Biochemist: This site on Protein RnfH mixes exposed aromatic and aliphatic side chains with arginines, a glutamate and open backbone groups. A binder has to cover the greasy parts without leaving the polar ones unpaired.

The target sequence is: MSSEGELGIEVVYALPGQQTVLRVELPAGSTAGDALNASGVLERHPEIDLTRQSVGVFGQIVGLDTPLHNGDRVEVYRPLQVDPKEARKRRAARKAS

The starting minibinder is: SEEAEERAELEFQLLLQRMEAAMDGVLSEEQQRRMAEKIREAYDRGELSEEALERELREVGGGISEAAFRRLLDRFIAILRDQRRKNR

How do they meet?

Structural biologist: The structures and binding outcomes here are all computed predictions, not measurements. Binder helix 1 runs along the target, from Arg91 past Val82, Leu80 and Tyr77 to strand residues Glu75 and Arg73. Helix 2 approaches target Arg90, while helix 4 rests against the target loop bearing Phe58 and Gly59.

Biochemist: Does the A22Q variant show enhanced predicted affinity over the start?

Structural biologist: Yes, greatly enhanced. Binder Ala22, in helix 1, has no steady partner. Glutamine reaches target Phe58 and hydrogen-bonds to target Glu75, so its length and amide probably suit this partly aromatic, partly charged spot. The binder also gains a backbone hydrogen bond from Ala21 to target Arg73, and its Asp24 meets target Gln19. This variant becomes the baseline.

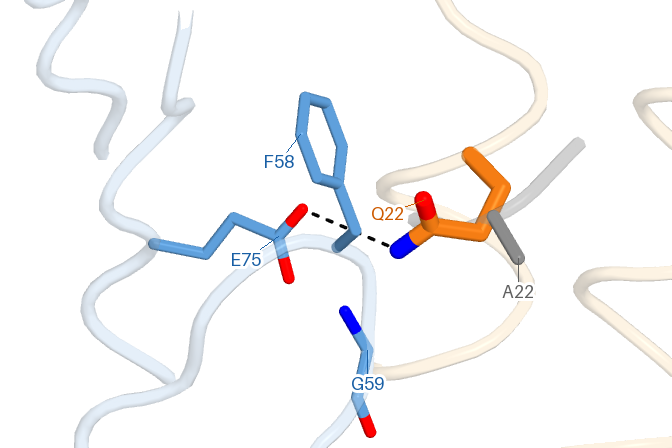
A22Q, with the old side chain gray, the new one orange, and target Phe58, Gly59 and Glu75 blue. Only one of the repeated predictions is pictured each time, with dashes for its possible hydrogen bonds; the text counts only contacts that most of the models share.

Biochemist: Evaluate A21L: better binder, worse binder, or equivalent?

Structural biologist: A far worse binder, by prediction. Binder Ala21, in helix 1, lies against target Glu75, with its backbone bonded to target Arg73. With leucine, no reliable bound arrangement emerges, suggesting too little room for a larger side chain.

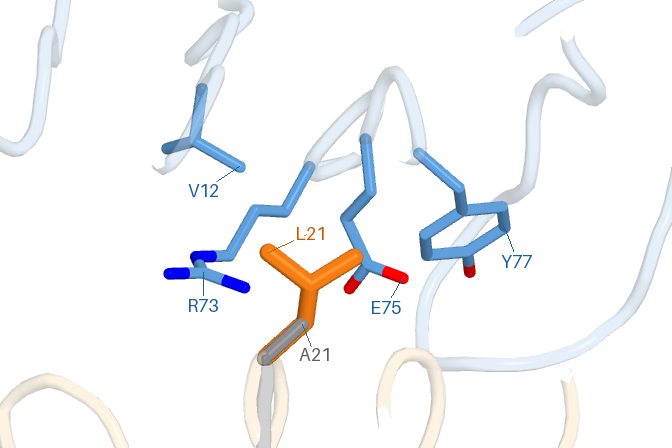
A21L overlaid on the baseline pose, with target Val12, Arg73, Glu75 and Tyr77.

Biochemist: True or false: R40V changes predicted binding very little.

Structural biologist: False; it deteriorates sharply. Binder Arg40, in helix 2, touches target Arg90 despite their like charges. Valine removes that repulsion, yet the binder can no longer be placed with confidence. The contacts don't explain why.

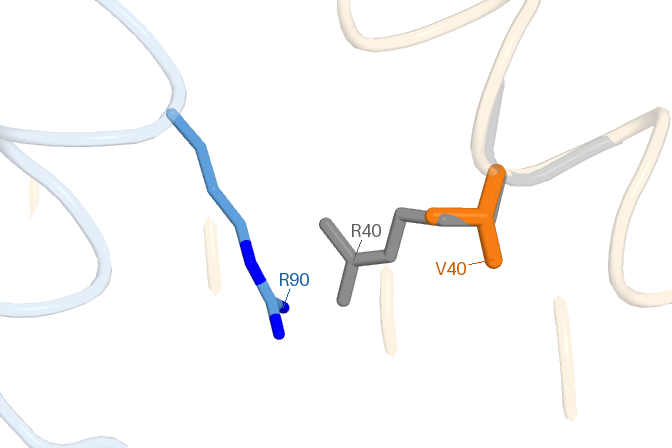
R40V overlaid on the baseline pose, with target Arg90.

Biochemist: Would E6F make the binder better?

Structural biologist: Probably not; predicted binding looks unchanged. Glutamate and phenylalanine both lean on target Val82 from helix 1, so the ring seems to add little. Elsewhere, binder Arg40 stops resting against target Arg90.

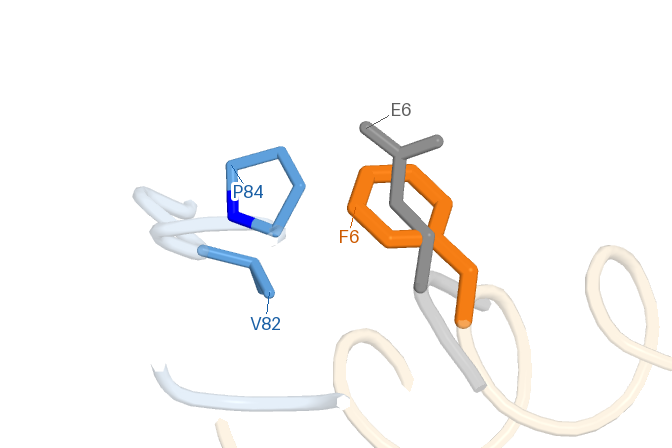
E6F beside target Val82 and Pro84.

Biochemist: Does A21E enhance the modelled affinity?

Structural biologist: No, it is greatly diminished. Alanine's fit against target Glu75 gives way to an uncertain pose. Glutamate could repel that acid, but neutral leucine also fares badly here, so size is the likelier shared problem.

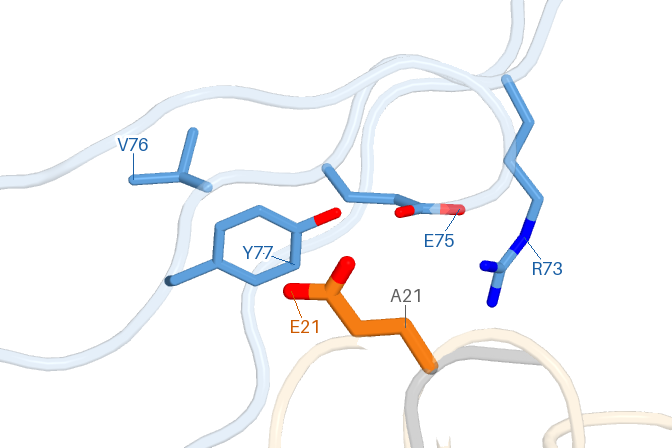
A21E overlaid on the baseline pose, with target Arg73, Glu75, Val76 and Tyr77.

Biochemist: How does K86R rate: better, worse, or equivalent?

Structural biologist: A better binder in the prediction, and the swap joins A22Q in the baseline. At this helix 4 position, lysine and arginine both merely graze target Ile61, and binder Asp24 loses its packing against target Gln19. Neither observation accounts for the gain.

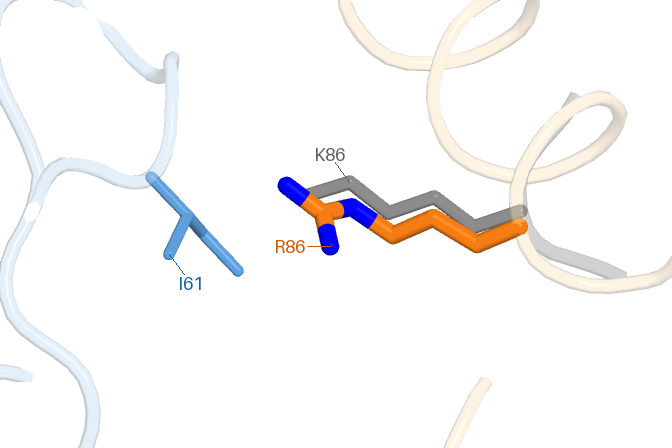
K86R beside target Ile61.

Biochemist: True or false: E2N makes little difference against that baseline.

Structural biologist: False; computed binding deteriorates. Binder Glu2, early in helix 1, brushes target Arg88, whereas asparagine finds no lasting contact. Losing a loose attraction between opposite charges may be the cost.

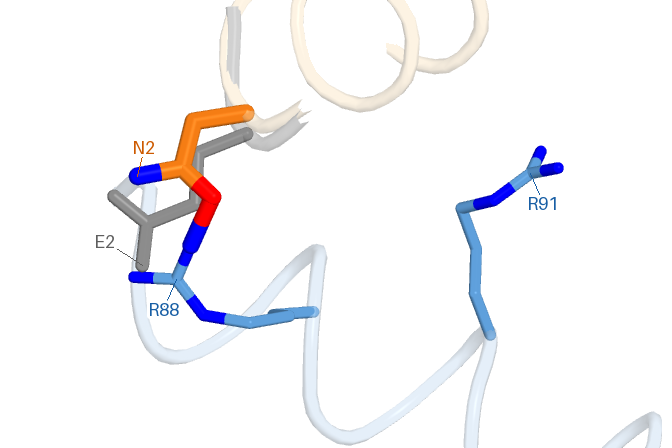
E2N with target Arg88 and Arg91.

Biochemist: Would R18M improve the binder?

Structural biologist: Probably not; predicted binding looks much worse. Binder Arg18, in helix 1, lies across target Ile61 and Tyr77 and hydrogen-bonds to the backbone of target Gly59. Methionine touches all three, plus target Gln60, but lacks that bond. Packing apparently cannot replace it, even with binder Asp44 gaining a salt bridge to target Arg90.

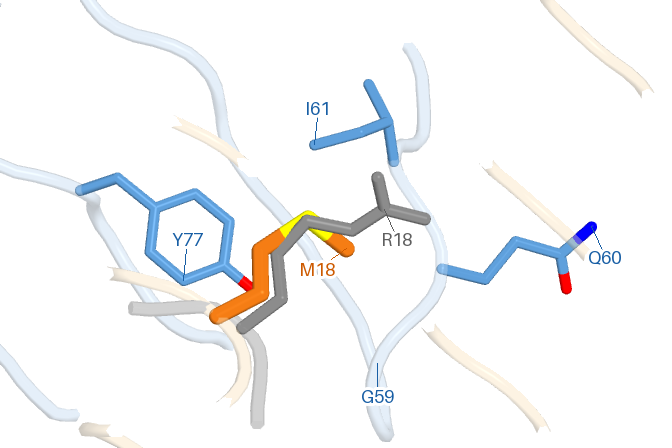
R18M with target Gly59, Gln60, Ile61 and Tyr77.

Biochemist: Is affinity expected to rise with Q22D?

Structural biologist: No, to fall steeply. Binder Gln22 spans target Phe58 and Glu75, but aspartate yields no dependable complex. It is shorter, lacks the amide donor and would bring negative charge toward that glutamate, any of which could hurt.

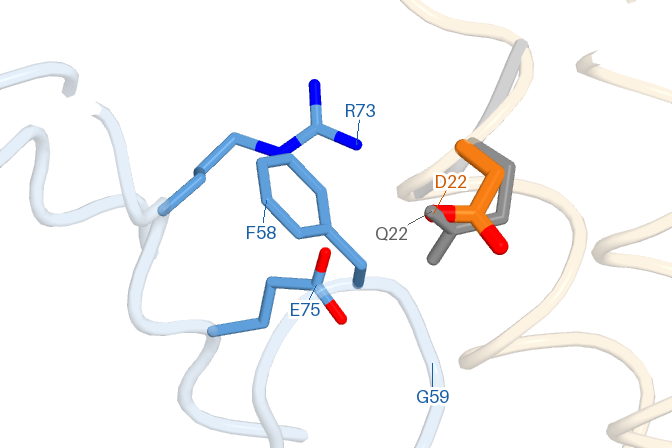
Q22D overlaid on the baseline pose, with target Phe58, Gly59, Arg73 and Glu75.

Biochemist: Evaluate D82N: better, worse, or equivalent?

Structural biologist: Far worse, as modelled. Binder Asp82, in helix 4, only skims target Gln60, yet its neutral counterpart leaves the binder's placement uncertain. The charge may matter, though so faint a contact doesn't explain the loss.

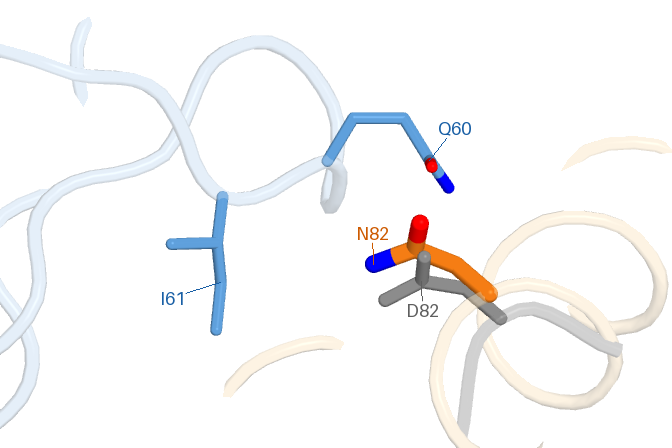
D82N overlaid on the baseline pose, with target Gln60 and Ile61.

Biochemist: True or false: D24I leaves binding much as it is.

Structural biologist: False; predicted binding improves. Binder Asp24, in the loop after helix 1, hydrogen-bonds to target Gln19. Isoleucine nestles against that residue instead, and its backbone bonds to target Arg73. Binder Gln32 now supplies a hydrogen bond to target Gln19, so the design seems to gain packing while keeping the polar group satisfied. The baseline takes on this swap.

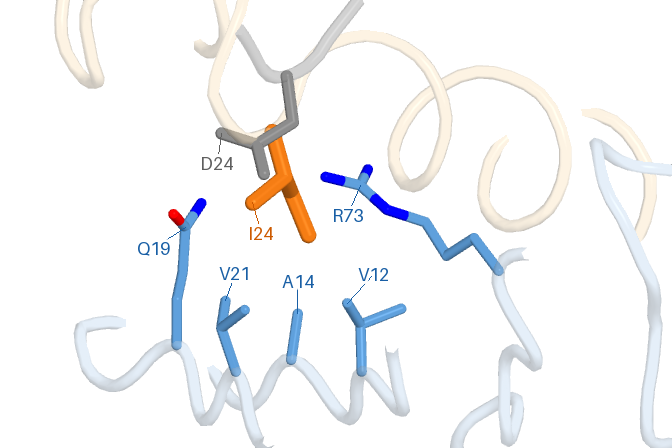
D24I with target Val12, Ala14, Gln19, Val21 and Arg73.

Biochemist: Would Q22G make the binder better?

Structural biologist: Probably not; it looks worse in the prediction. Glycine gives up glutamine's contact with target Phe58 and its bond to target Glu75, and may loosen the helix. Binder Arg75 gains a salt bridge to target Glu75, apparently without making up the difference.

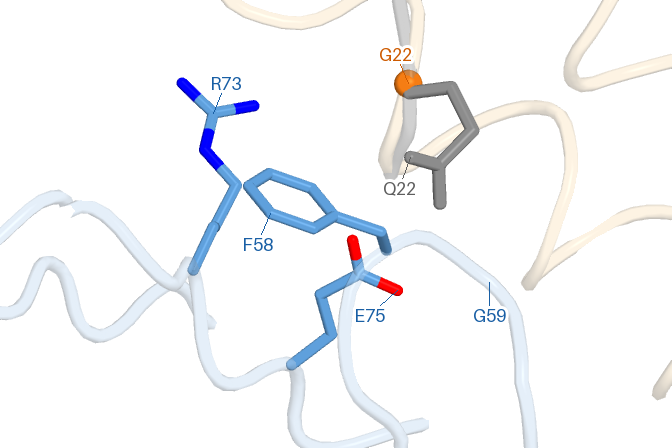
Q22G with target Phe58, Gly59, Arg73 and Glu75.

Biochemist: Does R18P show enhanced computed affinity?

Structural biologist: No, diminished. Proline still touches target Gly59 and Tyr77 but, like methionine, loses arginine's hydrogen bond to the target backbone. It may also distort helix 1, since binder Leu10 loses target Gln81, and binder Leu14 loses target Ile61 and Tyr77.

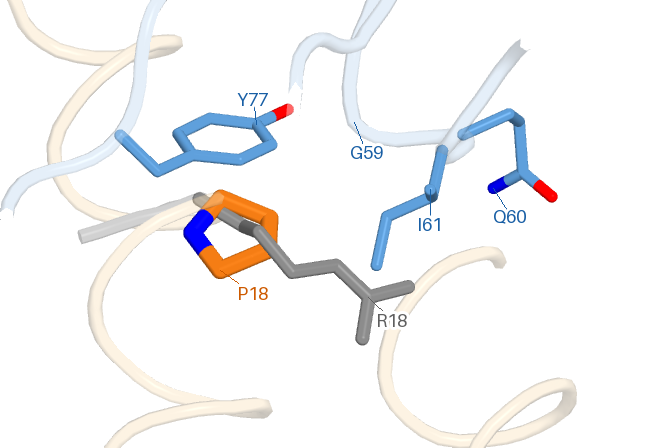
R18P with target Gly59, Gln60, Ile61 and Tyr77.

Biochemist: Is E29I a better binder, a worse one, or equivalent?

Structural biologist: Equivalent, by prediction. From helix 2, either side chain lies against target Gln19. Binder Ile24 picks up a contact with target Val12, to no clear benefit.

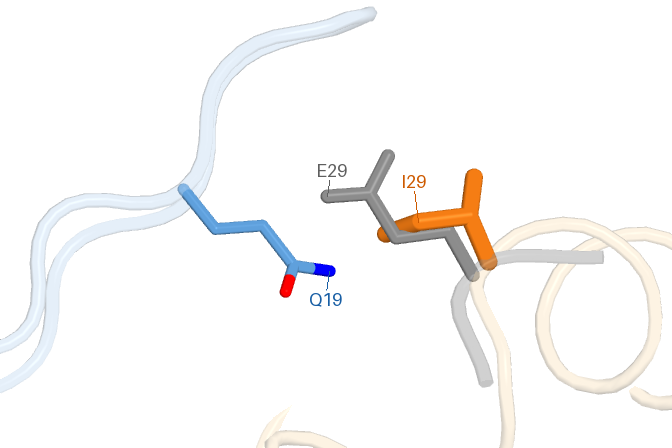
E29I beside target Gln19.

Biochemist: True or false: E29Y changes binding very little.

Structural biologist: True, as computed. Tyrosine keeps glutamate's contact with target Gln19 and adds a hydrogen bond to the backbone of target Gly17. That bond may do little more than replace one to water.

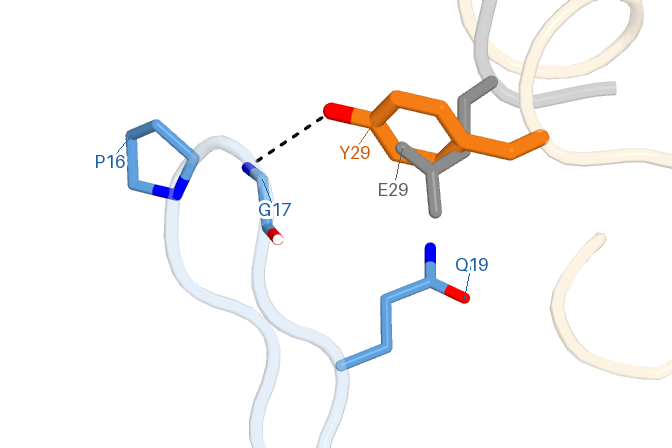
E29Y with target Pro16, Gly17 and Gln19.

Biochemist: Would the E9D swap help?

Structural biologist: Probably not; modelled binding looks unchanged. Binder Glu9, in helix 1, touches target Val82 and forms a salt bridge with target Arg90. The shorter aspartate keeps only the bridge, suggesting that this bit of packing is dispensable.

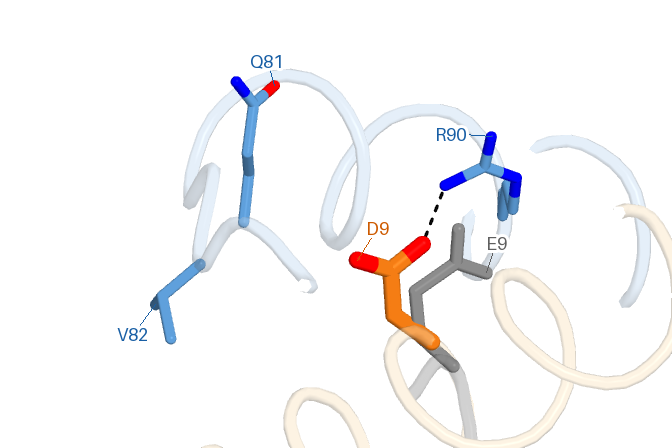
E9D with target Gln81, Val82 and Arg90.

Biochemist: Does Q13E enhance predicted affinity over the baseline?

Structural biologist: No, it is comparable. Binder Gln13, in helix 1, hydrogen-bonds to the backbone of target Gln81. Glutamate loses that bond and makes only glancing contact with target Leu80, Gln81 and Arg90. Perhaps the bond contributes little, or attraction to the arginine offsets its loss.

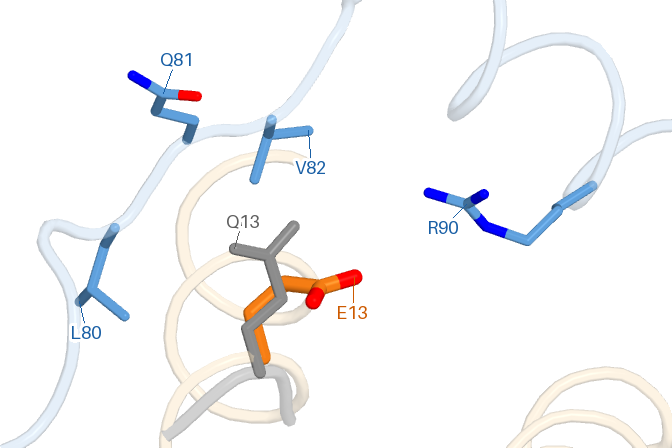
Q13E with target Leu80, Gln81, Val82 and Arg90.

Biochemist: True or false: Q13R has little effect on binding.

Structural biologist: True, in the prediction. Arginine preserves glutamine's hydrogen bond to the backbone of target Gln81. With either charge tolerated, this position appears permissive.

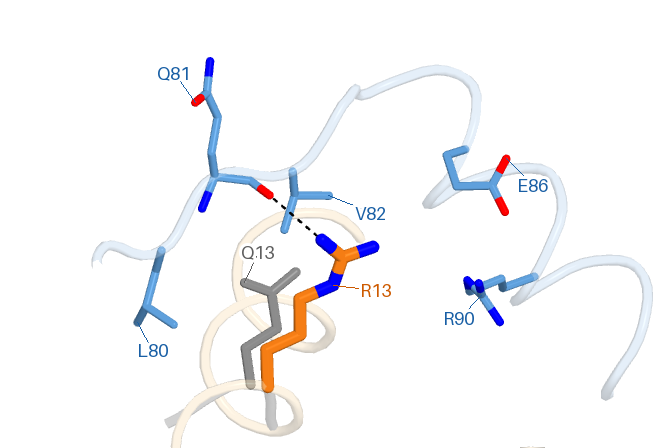
Q13R with target Leu80, Gln81, Val82, Glu86 and Arg90.

Biochemist: Which design comes out best overall?

Structural biologist: The one carrying A22Q, K86R and D24I. It is predicted to bind far better than the start, with a confidently modelled interface.

Its sequence is: SEEAEERAELEFQLLLQRMEAQMIGVLSEEQQRRMAEKIREAYDRGELSEEALERELREVGGGISEAAFRRLLDRFIAILRDQRRRNR

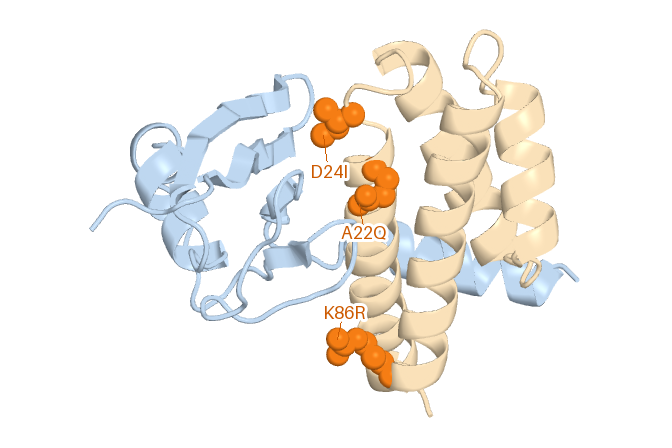
The whole final complex, with the target pale blue, the binder pale orange, and side chains that differ from the start as orange spheres.

Biochemist: So what does this target want from a binder?

Structural biologist: The predictions favor a helix that combines nonpolar packing with well-placed hydrogen bonds. Binder Leu10 and Leu14 cover the target patch of Ile61, Tyr77, Leu80 and Val82, while binder Gln17 and Glu20 engage target Arg78, although no swap tests those binder positions.

The clearest preferences lie around binder positions 18 to 24. Arginine at 18 reaches the backbone of target Gly59, a small alanine at 21 fits against the target strand, and glutamine at 22 serves both target Phe58 and Glu75. At 24, isoleucine is favored over aspartate beside target Gln19. The predictions also favor keeping binder Glu2, Arg40, Asp82 and Arg86, for reasons the contacts leave unclear, whereas binder positions 6, 9, 13 and 29 tolerate the alternatives tried.

They argue against bulk at binder position 21, against aspartate or glycine at 22, and against giving up the hydrogen bond at 18. They also caution against removing a charged residue just because its contact looks faint or unfavorable.